The antibody Fv covered a surface of the putative nuclease HARBI1, from Clupeocephala, made up of an acidic loop, the helix just before it and a helical stretch near the C-terminus. All structures and binding effects described here came from computation, with no experimental measurement.

Target, possibly one domain of the protein: MCPSGFPNVIGAIDCTHVPIKAPPGPNEGDFVNRKGFHSVNVQMVCDSMFHITNVEAKWPGSVHDSRIFRESHLCTLFERGDFDGILLGDRGYACRQYFMTPFPEPNPGPQTRYNAALARTRARIEMTFGQLKGRFQCLKSLRVAPDRACDIIVACAILHNIATIRKERTPVVGVQPDDDLQPVHLDQPSGRAARDRIVEHHFSI

Starting design: VH: QVQLKESGPGLVAPSQSLSITCTVSGFPLRFIRMNWVRQPPGKGLEWLGMIDNQGVAYYNSALKSRLSISKDNSKSQVFLKMNSLHTDDTARYYCARNGLYYFRYWGQGTTLTVSS VL: DIQMTQSPASLSASVGETVTITCRASGNIDYWLAWYQQKQGKSPQLLVYYLSSLADGVPSRFSGSGSGTQYSLKINSLQPEDFGSYYCQHSDFTSYTFGGGTKLEIK

This is the structural model for those sequences.
């Protein structure tokens, strides 16, 4: 067990916006994100080796990360109990028994150490987004219809994994993470209990 | 589809050692935690130990001195070894795969009889 | 280590009755409780996890509840397929403890 790492982590999850050309038609506004540009909002999960283990590339840019997860096949699999381990996410996600998120206002000591360790471990998904967009420059602005954009995004994720497995040179790109820390949707009481238990067992010292 | 299958010797003499193998299919062993549980005839379930995804084993404290759990990720196999067998070790032995804090999938179990 | 005391050890009931099986813990176990069903000659199967969440495919006539050190499994309107043995389980990060079991028999 890593002394500074989370126990039993199987993935870090976040979403990234892939800018697109404004689509024609009445649904154009669905693709405008909170920062005011047209995008597809793409959920990804990465492991400790920077492999992308899940991609959900079908949602317009106006859709919040937490909704994408709630309606994803991945959520169904976790709710079924098929995985032994936890996902790590930011404050934009609801805390669940299998889904750990930071304390919004951590007490000094164990909770602060928990939040710091969570941020360090989650840095992997932000680095993965940077690696992906650095290797595949087209992901910085896709000038295609949303359906084609989603296909290209999935193809790039697959190619990223091939490059990562072969240990090909990875560009270091300073992609600033989305700092959109929105109010937490309702946490599950059992999720908060699991978070508190992790704090007590792994971060009290 | 996840499947777990135990195989072992069936009959072993007292004071000898047990070796049981759990073969896992349907999910890569390197990502999961695996447990051993036994059930003597007509009695309840007893947790024996666990091996985590990194190969670290944890044991029931009452039995720790006699147990060894290991795995081979490439063969998708988990091994239970138990030394210094007594007739009280006669039981059905199960392997079980973790969900988060519970056992989601169970093998069929294999019966061990410890008898002279 | 938390010890789990399960009661009753054996219980006779008729189809259509409602029964309750109890687990008492030596300390507070919060949400870290599961229930398993084991039919004669079969492997155990997960029934309830995280105290009260039903495993996939488990009928709504099963319910788990409790707090502190006292926990229970309730089975409403027993069906013929519900007879067998039931076990509670507490989990820690690195260890697991089963209750002694309850054999539910047809009256």
């Amino acid at each position: 067990m890593c002394p500074s790492g989370f126990p039993n982590v199987i993935g870090a999850i976040d979403c990234t916006h892939v800018p697109i050309k404004a689509p024609p038609g009445p649904n154009e506004g669905d693709f405008v994100n909170r920062k005011g540009f047209h995008s597809v909002n793409v959920q990804m999960v990465c492991d400790s080796m920077f492999h992308i283990t899940n991609v959900e590339a079908k949602w317009p840019g106006s859709v919040h990360d937490s909704r994408i997860f709630r309606e994803s096949h991945l959520c169904t699999l976790f709710e079924r109990g098929d995985f032994d381990g936890i996902l790590l996410g930011d404050r934009g996600y609801a805390c669940r028994q299998y889904f750990m998120t930071p304390f919004p206002e951590p007490n000094p000591g164990p909770q602060t150490r928990y939040n710091a360790a969570l941020a360090r471990t989650r840095a992997r998904i932000e680095m993965t987004f940077g690696q992906l967009k650095g290797r595949f420059q087209c992901l910085k602005s896709l000038r295609v219809a949303p359906d084609r954009a989603c296909d290209i995004i999935v193809a790039c994720a697959i190619l990223h994994n091939i490059a990562t497995i072969r240990k090909e040179r990875t560009p270091v790109v300073g992609v600033q993470p989305d700092d959109d820390l929105q109010p937490v949707h309702l946490d599950q009481p059992s999720g908060r209990a699991a978070r508190d238990r992790i704090v007590e067992h792994h971060f009290s010292i | 589809q996840v499947q777990l299958k135990e195989s072992g010797p069936g009959l072993v003499a007292p004071s000898q050692s047990l070796s049981i193998t759990c073969t896992v299919s349907g999910f890569p062993l390197r990502f999961i935690r695996m447990n051993w549980v036994r059930q003597p005839p007509g009695k309840g379930l007893e947790w024996l130990g666990m091996i985590d995804n990194q190969g670290v084993a944890y044991y029931n404290s009452a039995l720790k001195s006699r147990l060894s759990i290991s795995k081979d990720n490439s063969k998708s196999q988990v091994f239970l070894k138990m030394n210094s067998l007594h007739t009280d070790d006669t039981a059905r032995y199960y392997c079980a795969r973790n969900g988060l804090y519970y056992f989601r999938y169970w093998g069929q179990g294999t019966t061990l009889t410890v008898s002279s | 280590d938390i010890q789990m005391t399960q009661s009753p050890a054996s219980l006779s009931a008729s189809v259509g009755e409602t029964v309750t099986i109890t687990c008492r813990a030596s300390g507070n176990i919060d949400y870290w409780l599961a229930w398993y069903q084991q039919k004669q000659g079969k492997s155990p199967q997960l029934l309830v996890y995280y105290l009260s969440s039903l495993a996939d495919g488990v009928p709504s006539r099963f319910s788990g509840s409790g707090s502190g050190t006292q926990y229970s499994l309730k089975i409403n309107s027993l069906q013929p397929e519900d007879f067998g043995s039931y076990y509670c389980q507490h989990s820690d990060f690195t260890s697991y403890t089963f209750g002694g079991g309850t054999k539910l028999e047809i009256k």

HC and LC mark the binder's heavy and light chains, each numbered sequentially. The starting design served as the first reference.

## Variant 1: HC Leu100Asn

HC Leu100Asn, in CDR-H3, was predicted to be neutral and was not kept. Leucine had packed against target Ile86 and Tyr98, whereas asparagine nestled against Asp84 and Gly85, hydrogen bonding to both. The polar contacts apparently made up for the lost hydrophobic ones.

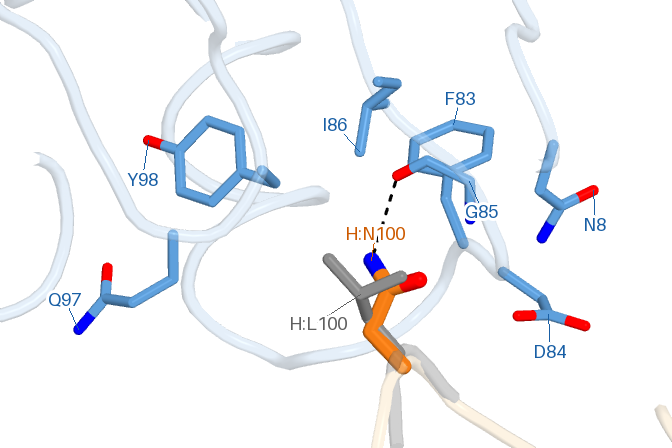
HC Leu100Asn near target Asp84, Gly85, Ile86 and Tyr98, with the old side chain gray, the new one orange and target residues blue. These views use one predicted model apiece and draw its polar contacts as dashes; the text goes by what most predictions agree on, which may be fewer bonds.

## Variant 2: HC Asn98Asp

With HC Asn98Asp, in CDR-H3, predicted affinity fell sharply. Asparagine had rested against target Asp84, and the variant could not be placed reliably on the target. Repulsion between neighboring carboxylates was a plausible cause.

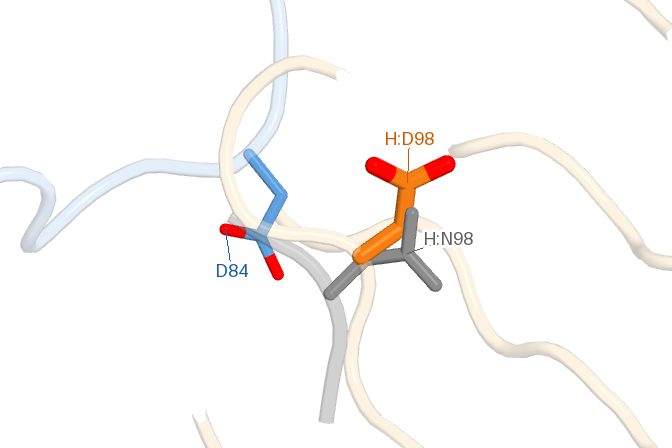
HC Asn98Asp beside target Asp84.

## Variant 3: HC Arg33Gln

HC Arg33Gln, in CDR-H1, ranked far worse. Arginine had held target Asp84 through a salt bridge, packing and a backbone hydrogen bond. Glutamine gave no dependable binding mode, suggesting that the positive charge mattered.

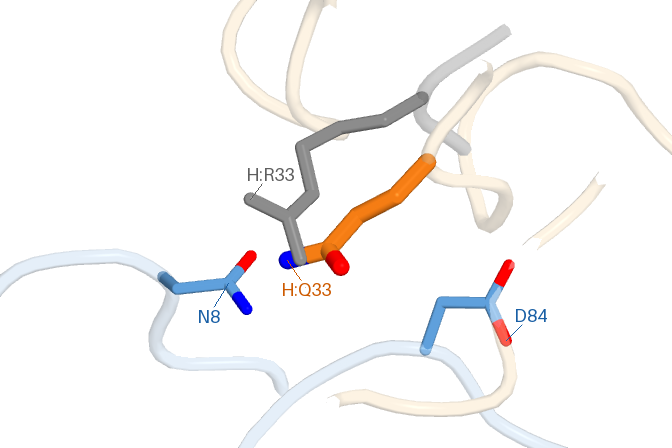
HC Arg33Gln with target Asn8 and Asp84.

## Variant 4: LC Tyr50Phe/Asp92Asn

LC Tyr50Phe/Asp92Asn underperformed in silico. In CDR-L2, phenylalanine preserved the packing against target Gln97. In CDR-L3, asparagine lay against target His201, giving up aspartate's salt bridge to Arg197. HC Arg104 also lost its contacts with target Arg80 and Gly81. The missing salt bridge may have contributed, but neither edit was tested alone.

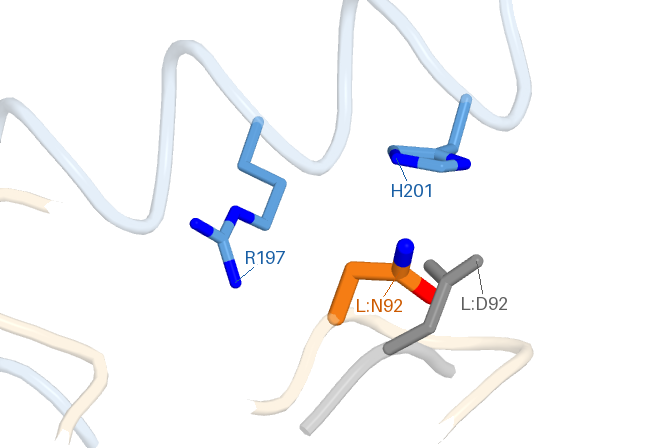
LC Asp92Asn with target Arg197 and His201.

## Variant 5: HC Phe31Ser/Leu100Phe

HC Phe31Ser/Leu100Phe was predicted to be strongly deleterious. The first edit removed a CDR-H1 ring that only grazed target Asp84; the second enlarged the side chain that had packed against Ile86 and Tyr98. The modelled complex was too uncertain to interpret, and the two effects could not be separated.

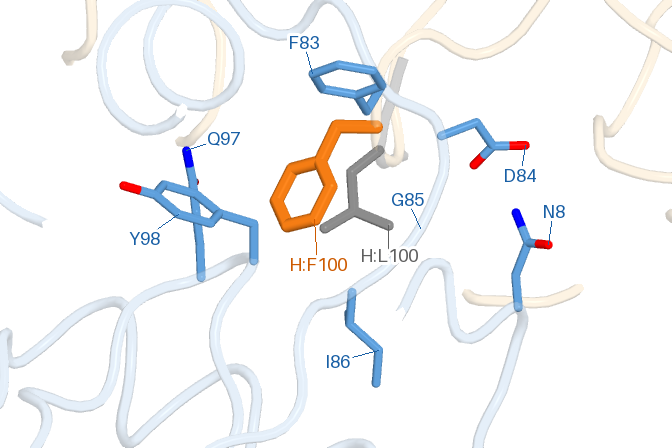
HC Leu100Phe among target Asp84, Gly85, Ile86 and Tyr98.

## Variant 6: HC Gln54Trp

HC Gln54Trp, in CDR-H2, underperformed badly in silico. Glutamine had merely brushed target Met1, and tryptophan yielded no trustworthy placement. So slight an original contact did not explain the loss.

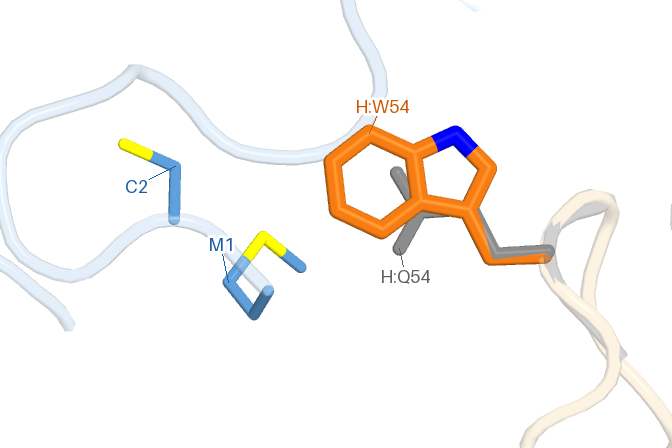
HC Gln54Trp, laid onto the earlier design's pose, near target Met1 and Cys2.

## Variant 7: HC Asn53Gln

With HC Asn53Gln, in CDR-H2, predicted affinity rose. Asparagine had made no consistent contact, while glutamine hydrogen bonded to target Asn8. The extra methylene probably brought the amide within reach. This variant became the reference.

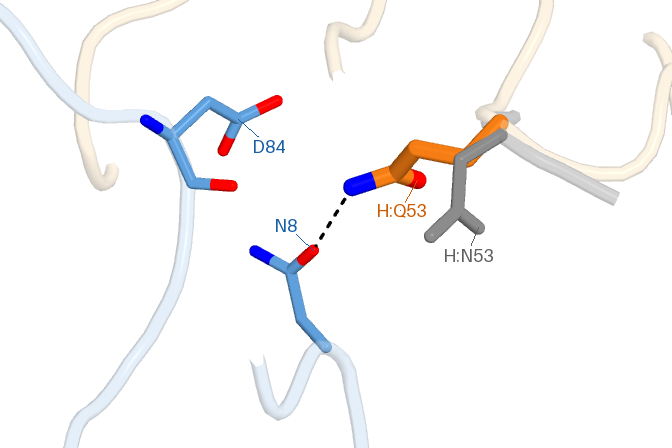
HC Asn53Gln with target Asn8 and Asp84.

## Variant 8: HC Tyr102Arg

HC Tyr102Arg, in CDR-H3, ranked far below the reference. Tyrosine had skimmed target Gly81, and arginine approached Glu79, Arg80 and Gly81 just as loosely, while LC Phe93 gained packing against target Pro7. A charge left without a firm partner may have been costly, though the contacts did not account for the size of the drop.

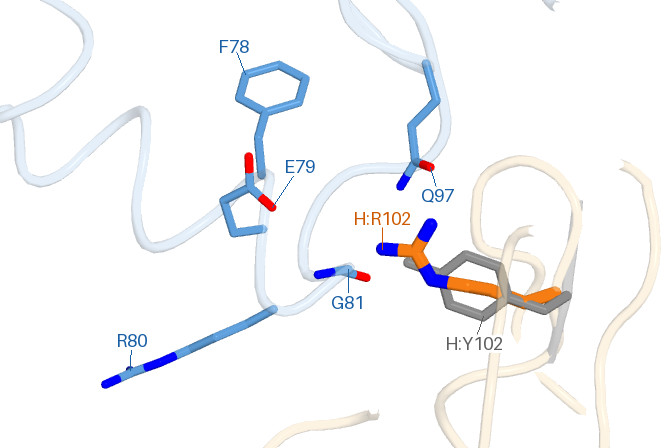
HC Tyr102Arg near target Glu79, Arg80 and Gly81.

## Variant 9: LC Trp32Phe

LC Trp32Phe, in CDR-L1, was predicted to be deleterious. Both rings lay against target Ala193, Ala194 and Arg197, and the smaller one perhaps covered that helix less fully. New contacts from HC Tyr102, LC Asp30 and LC Phe93 to target Gly81, Ala193 and Pro7, respectively, did not compensate.

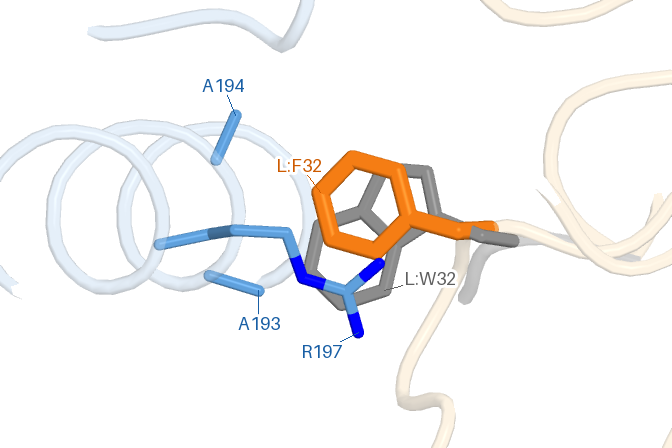
LC Trp32Phe against target Ala193, Ala194 and Arg197.

## Variant 10: HC Leu100Asn

HC Leu100Asn, now in the presence of HC Gln53, ranked worse. Packing against target Ile86 and Tyr98 again gave way to contacts with Gly85, but asparagine bonded to Asn8 in place of Asp84. This arrangement seemed a poorer exchange than that of variant 1.

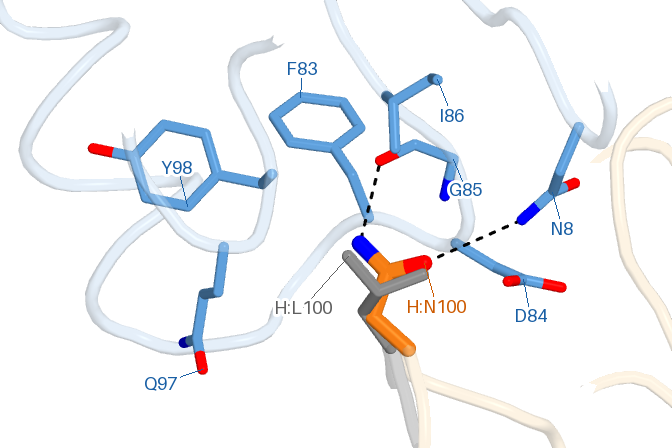
HC Leu100Asn with target Asn8, Gly85, Ile86 and Tyr98.

## Variant 11: HC Leu100Asn/LC Trp32Phe

Predicted affinity fell with HC Leu100Asn/LC Trp32Phe. Asparagine engaged target Asn8 and Gly85 as in variant 10, and phenylalanine retained tryptophan's helical partners. Each edit had underperformed alone against this reference, and pairing them brought no rescue.

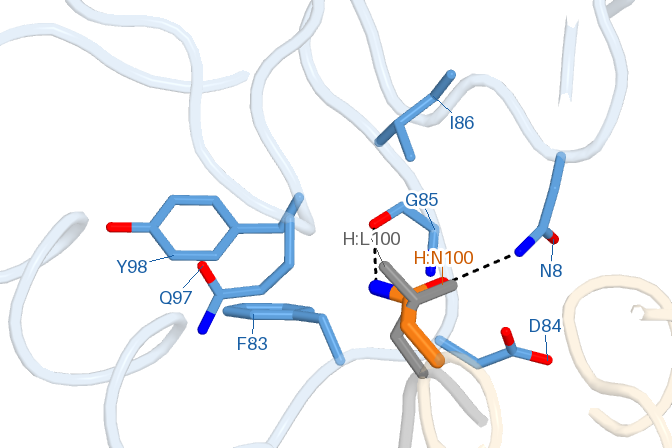
HC Leu100Asn near target Asn8, Asp84 and Gly85.

## Variant 12: HC Arg33Asn

HC Arg33Asn was predicted to be highly deleterious. As with glutamine, no reliable complex emerged. A second neutral amide had failed to replace arginine, supporting the inference that its salt bridge to target Asp84 anchored the binder.

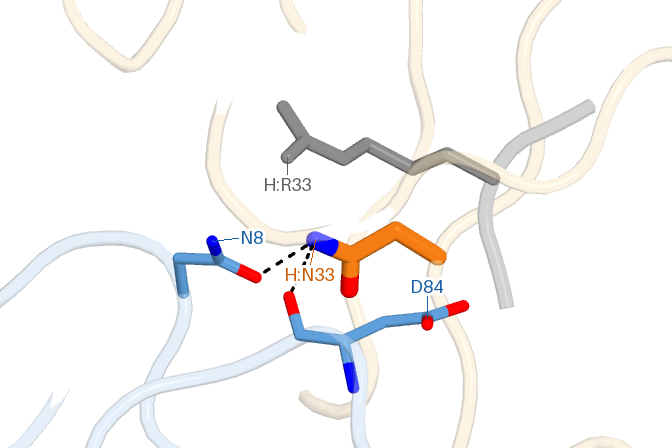
HC Arg33Asn with target Asn8 and Asp84.

## Variant 13: HC Leu100Tyr

HC Leu100Tyr ranked far worse. Leucine had fitted against target Ile86 and Tyr98, but tyrosine left the binding mode unresolved. The site may have lacked room for an aromatic ring, a reading consistent with variant 5.

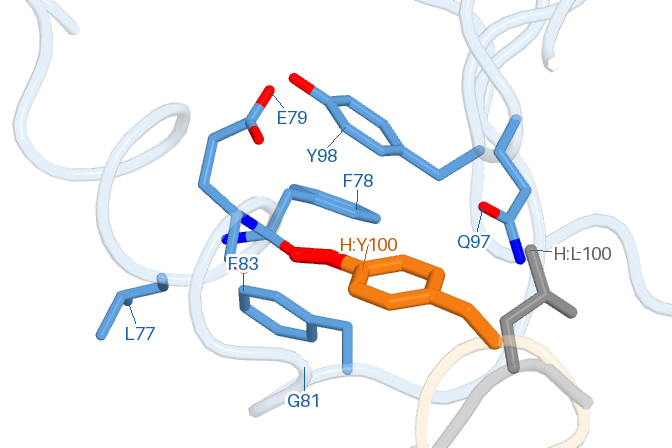
HC Leu100Tyr near target Phe83, Gln97 and Tyr98.

## Variant 14: HC Ile32Phe

HC Ile32Phe, in CDR-H1, outperformed the reference in silico and replaced it. Isoleucine had scarcely reached target Asp84, whereas phenylalanine lay along Asp82, Phe83 and Asp84, probably covering the loop better. HC Gln53 shifted its hydrogen bond from target Asn8 to Asp84 while packing against Asn8. HC Arg97 moved its bond from the backbone of target Asp82 to that of Gly81.

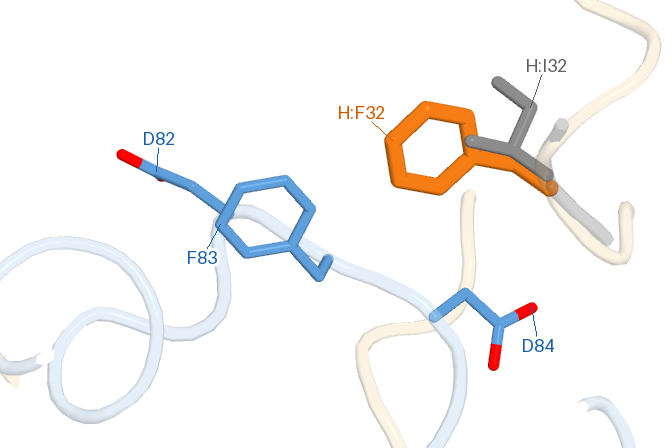
HC Ile32Phe along target Asp82, Phe83 and Asp84.

## Variant 15: HC Leu100Asn/Tyr102Arg

HC Leu100Asn/Tyr102Arg was predicted to be beneficial and became the reference. Asparagine traded leucine's packing against target Ile86 and Tyr98 for hydrogen bonds to Phe83, Asp84 and Gly85. Where tyrosine had been loosely placed, arginine bonded to the backbone of target Phe78 and Glu79, whose carbonyls suit a guanidinium group. HC Arg97 gained a salt bridge to target Asp82, and LC Trp32 and LC Tyr50 made new contacts with target Gln97.

Neither edit had helped alone, but those tests preceded HC Phe32. The gain could therefore have reflected their pairing, the new background or both.

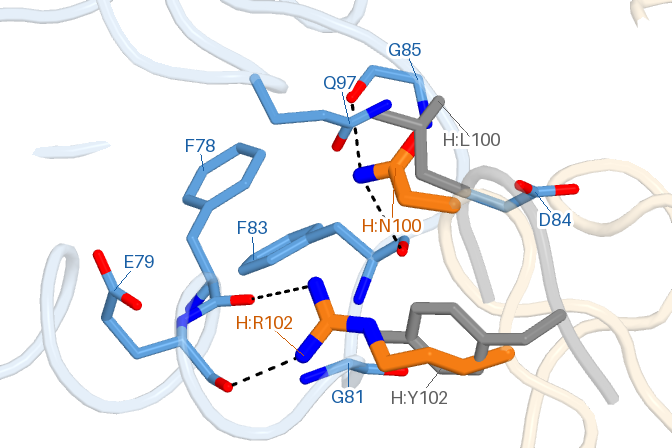
HC Leu100Asn/Tyr102Arg with target Phe78, Glu79, Phe83, Asp84 and Gly85.

## Variant 16: HC Asn98Gln/LC Trp32Phe

HC Asn98Gln/LC Trp32Phe lowered predicted affinity. Either amide at HC 98 made only marginal contact with target Asp84. Phenylalanine kept target Ala194 and Arg197 but lost Gln97 and Ala193. Hydrogen bonds from HC Arg102 to target Phe78 and from LC Tyr50 to target Gln97 also disappeared. The smaller ring was a plausible contributor, given variant 9, though it was not isolated here.

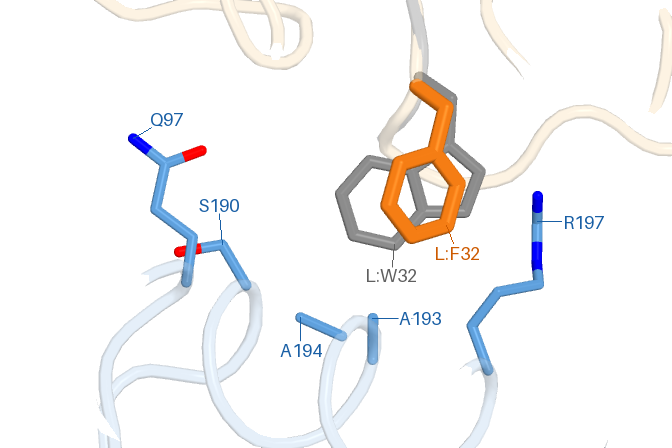
LC Trp32Phe with target Gln97, Ala193, Ala194 and Arg197.

## The final design

Variant 15 was the best overall, carrying HC Ile32Phe/Asn53Gln/Leu100Asn/Tyr102Arg. It ranked far better than the start, and its interface was modelled with confidence.

Final design: VH: QVQLKESGPGLVAPSQSLSITCTVSGFPLRFFRMNWVRQPPGKGLEWLGMIDQQGVAYYNSALKSRLSISKDNSKSQVFLKMNSLHTDDTARYYCARNGNYRFRYWGQGTTLTVSS VL: DIQMTQSPASLSASVGETVTITCRASGNIDYWLAWYQQKQGKSPQLLVYYLSSLADGVPSRFSGSGSGTQYSLKINSLQPEDFGSYYCQHSDFTSYTFGGGTKLEIK

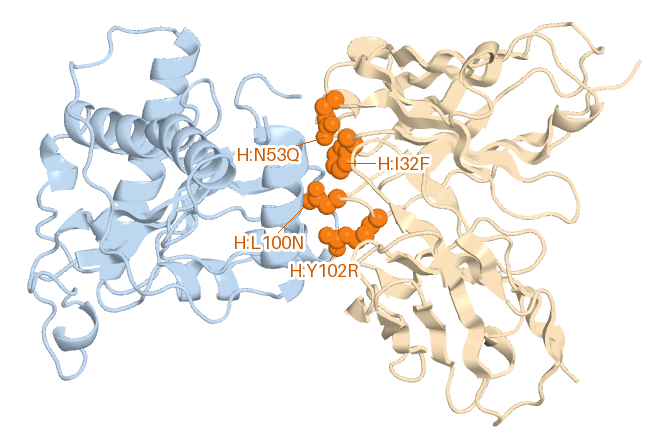
The final complex, with the target pale blue, the binder pale orange and side chains that differ from the start as orange spheres.

## What the predictions favored

On the acidic loop, the predictions favored positive charge and hydrogen bonding: HC Arg33 at target Asp84, HC Arg97 and HC Arg104 at target Asp82, and HC Gln53 reaching target Asn8 and Asp84. Aromatic HC Phe32 supplied packing. HC Asn100 and HC Arg102 suited the target backbone, but were favored only together and with HC Phe32 present.

On the C-terminal helical surface, the preferred design kept a large ring, LC Trp32, over target Ala193, Ala194 and Arg197. Acidic LC Asp92 paired with target Arg197, flanked by the aromatic packing of LC Tyr31 and LC Phe93, although these three were not tested individually.

The predictions argued against neutral amides at HC 33, aspartate at HC 98, tryptophan at HC 54, tyrosine and possibly other rings at HC 100, and a smaller ring at LC 32.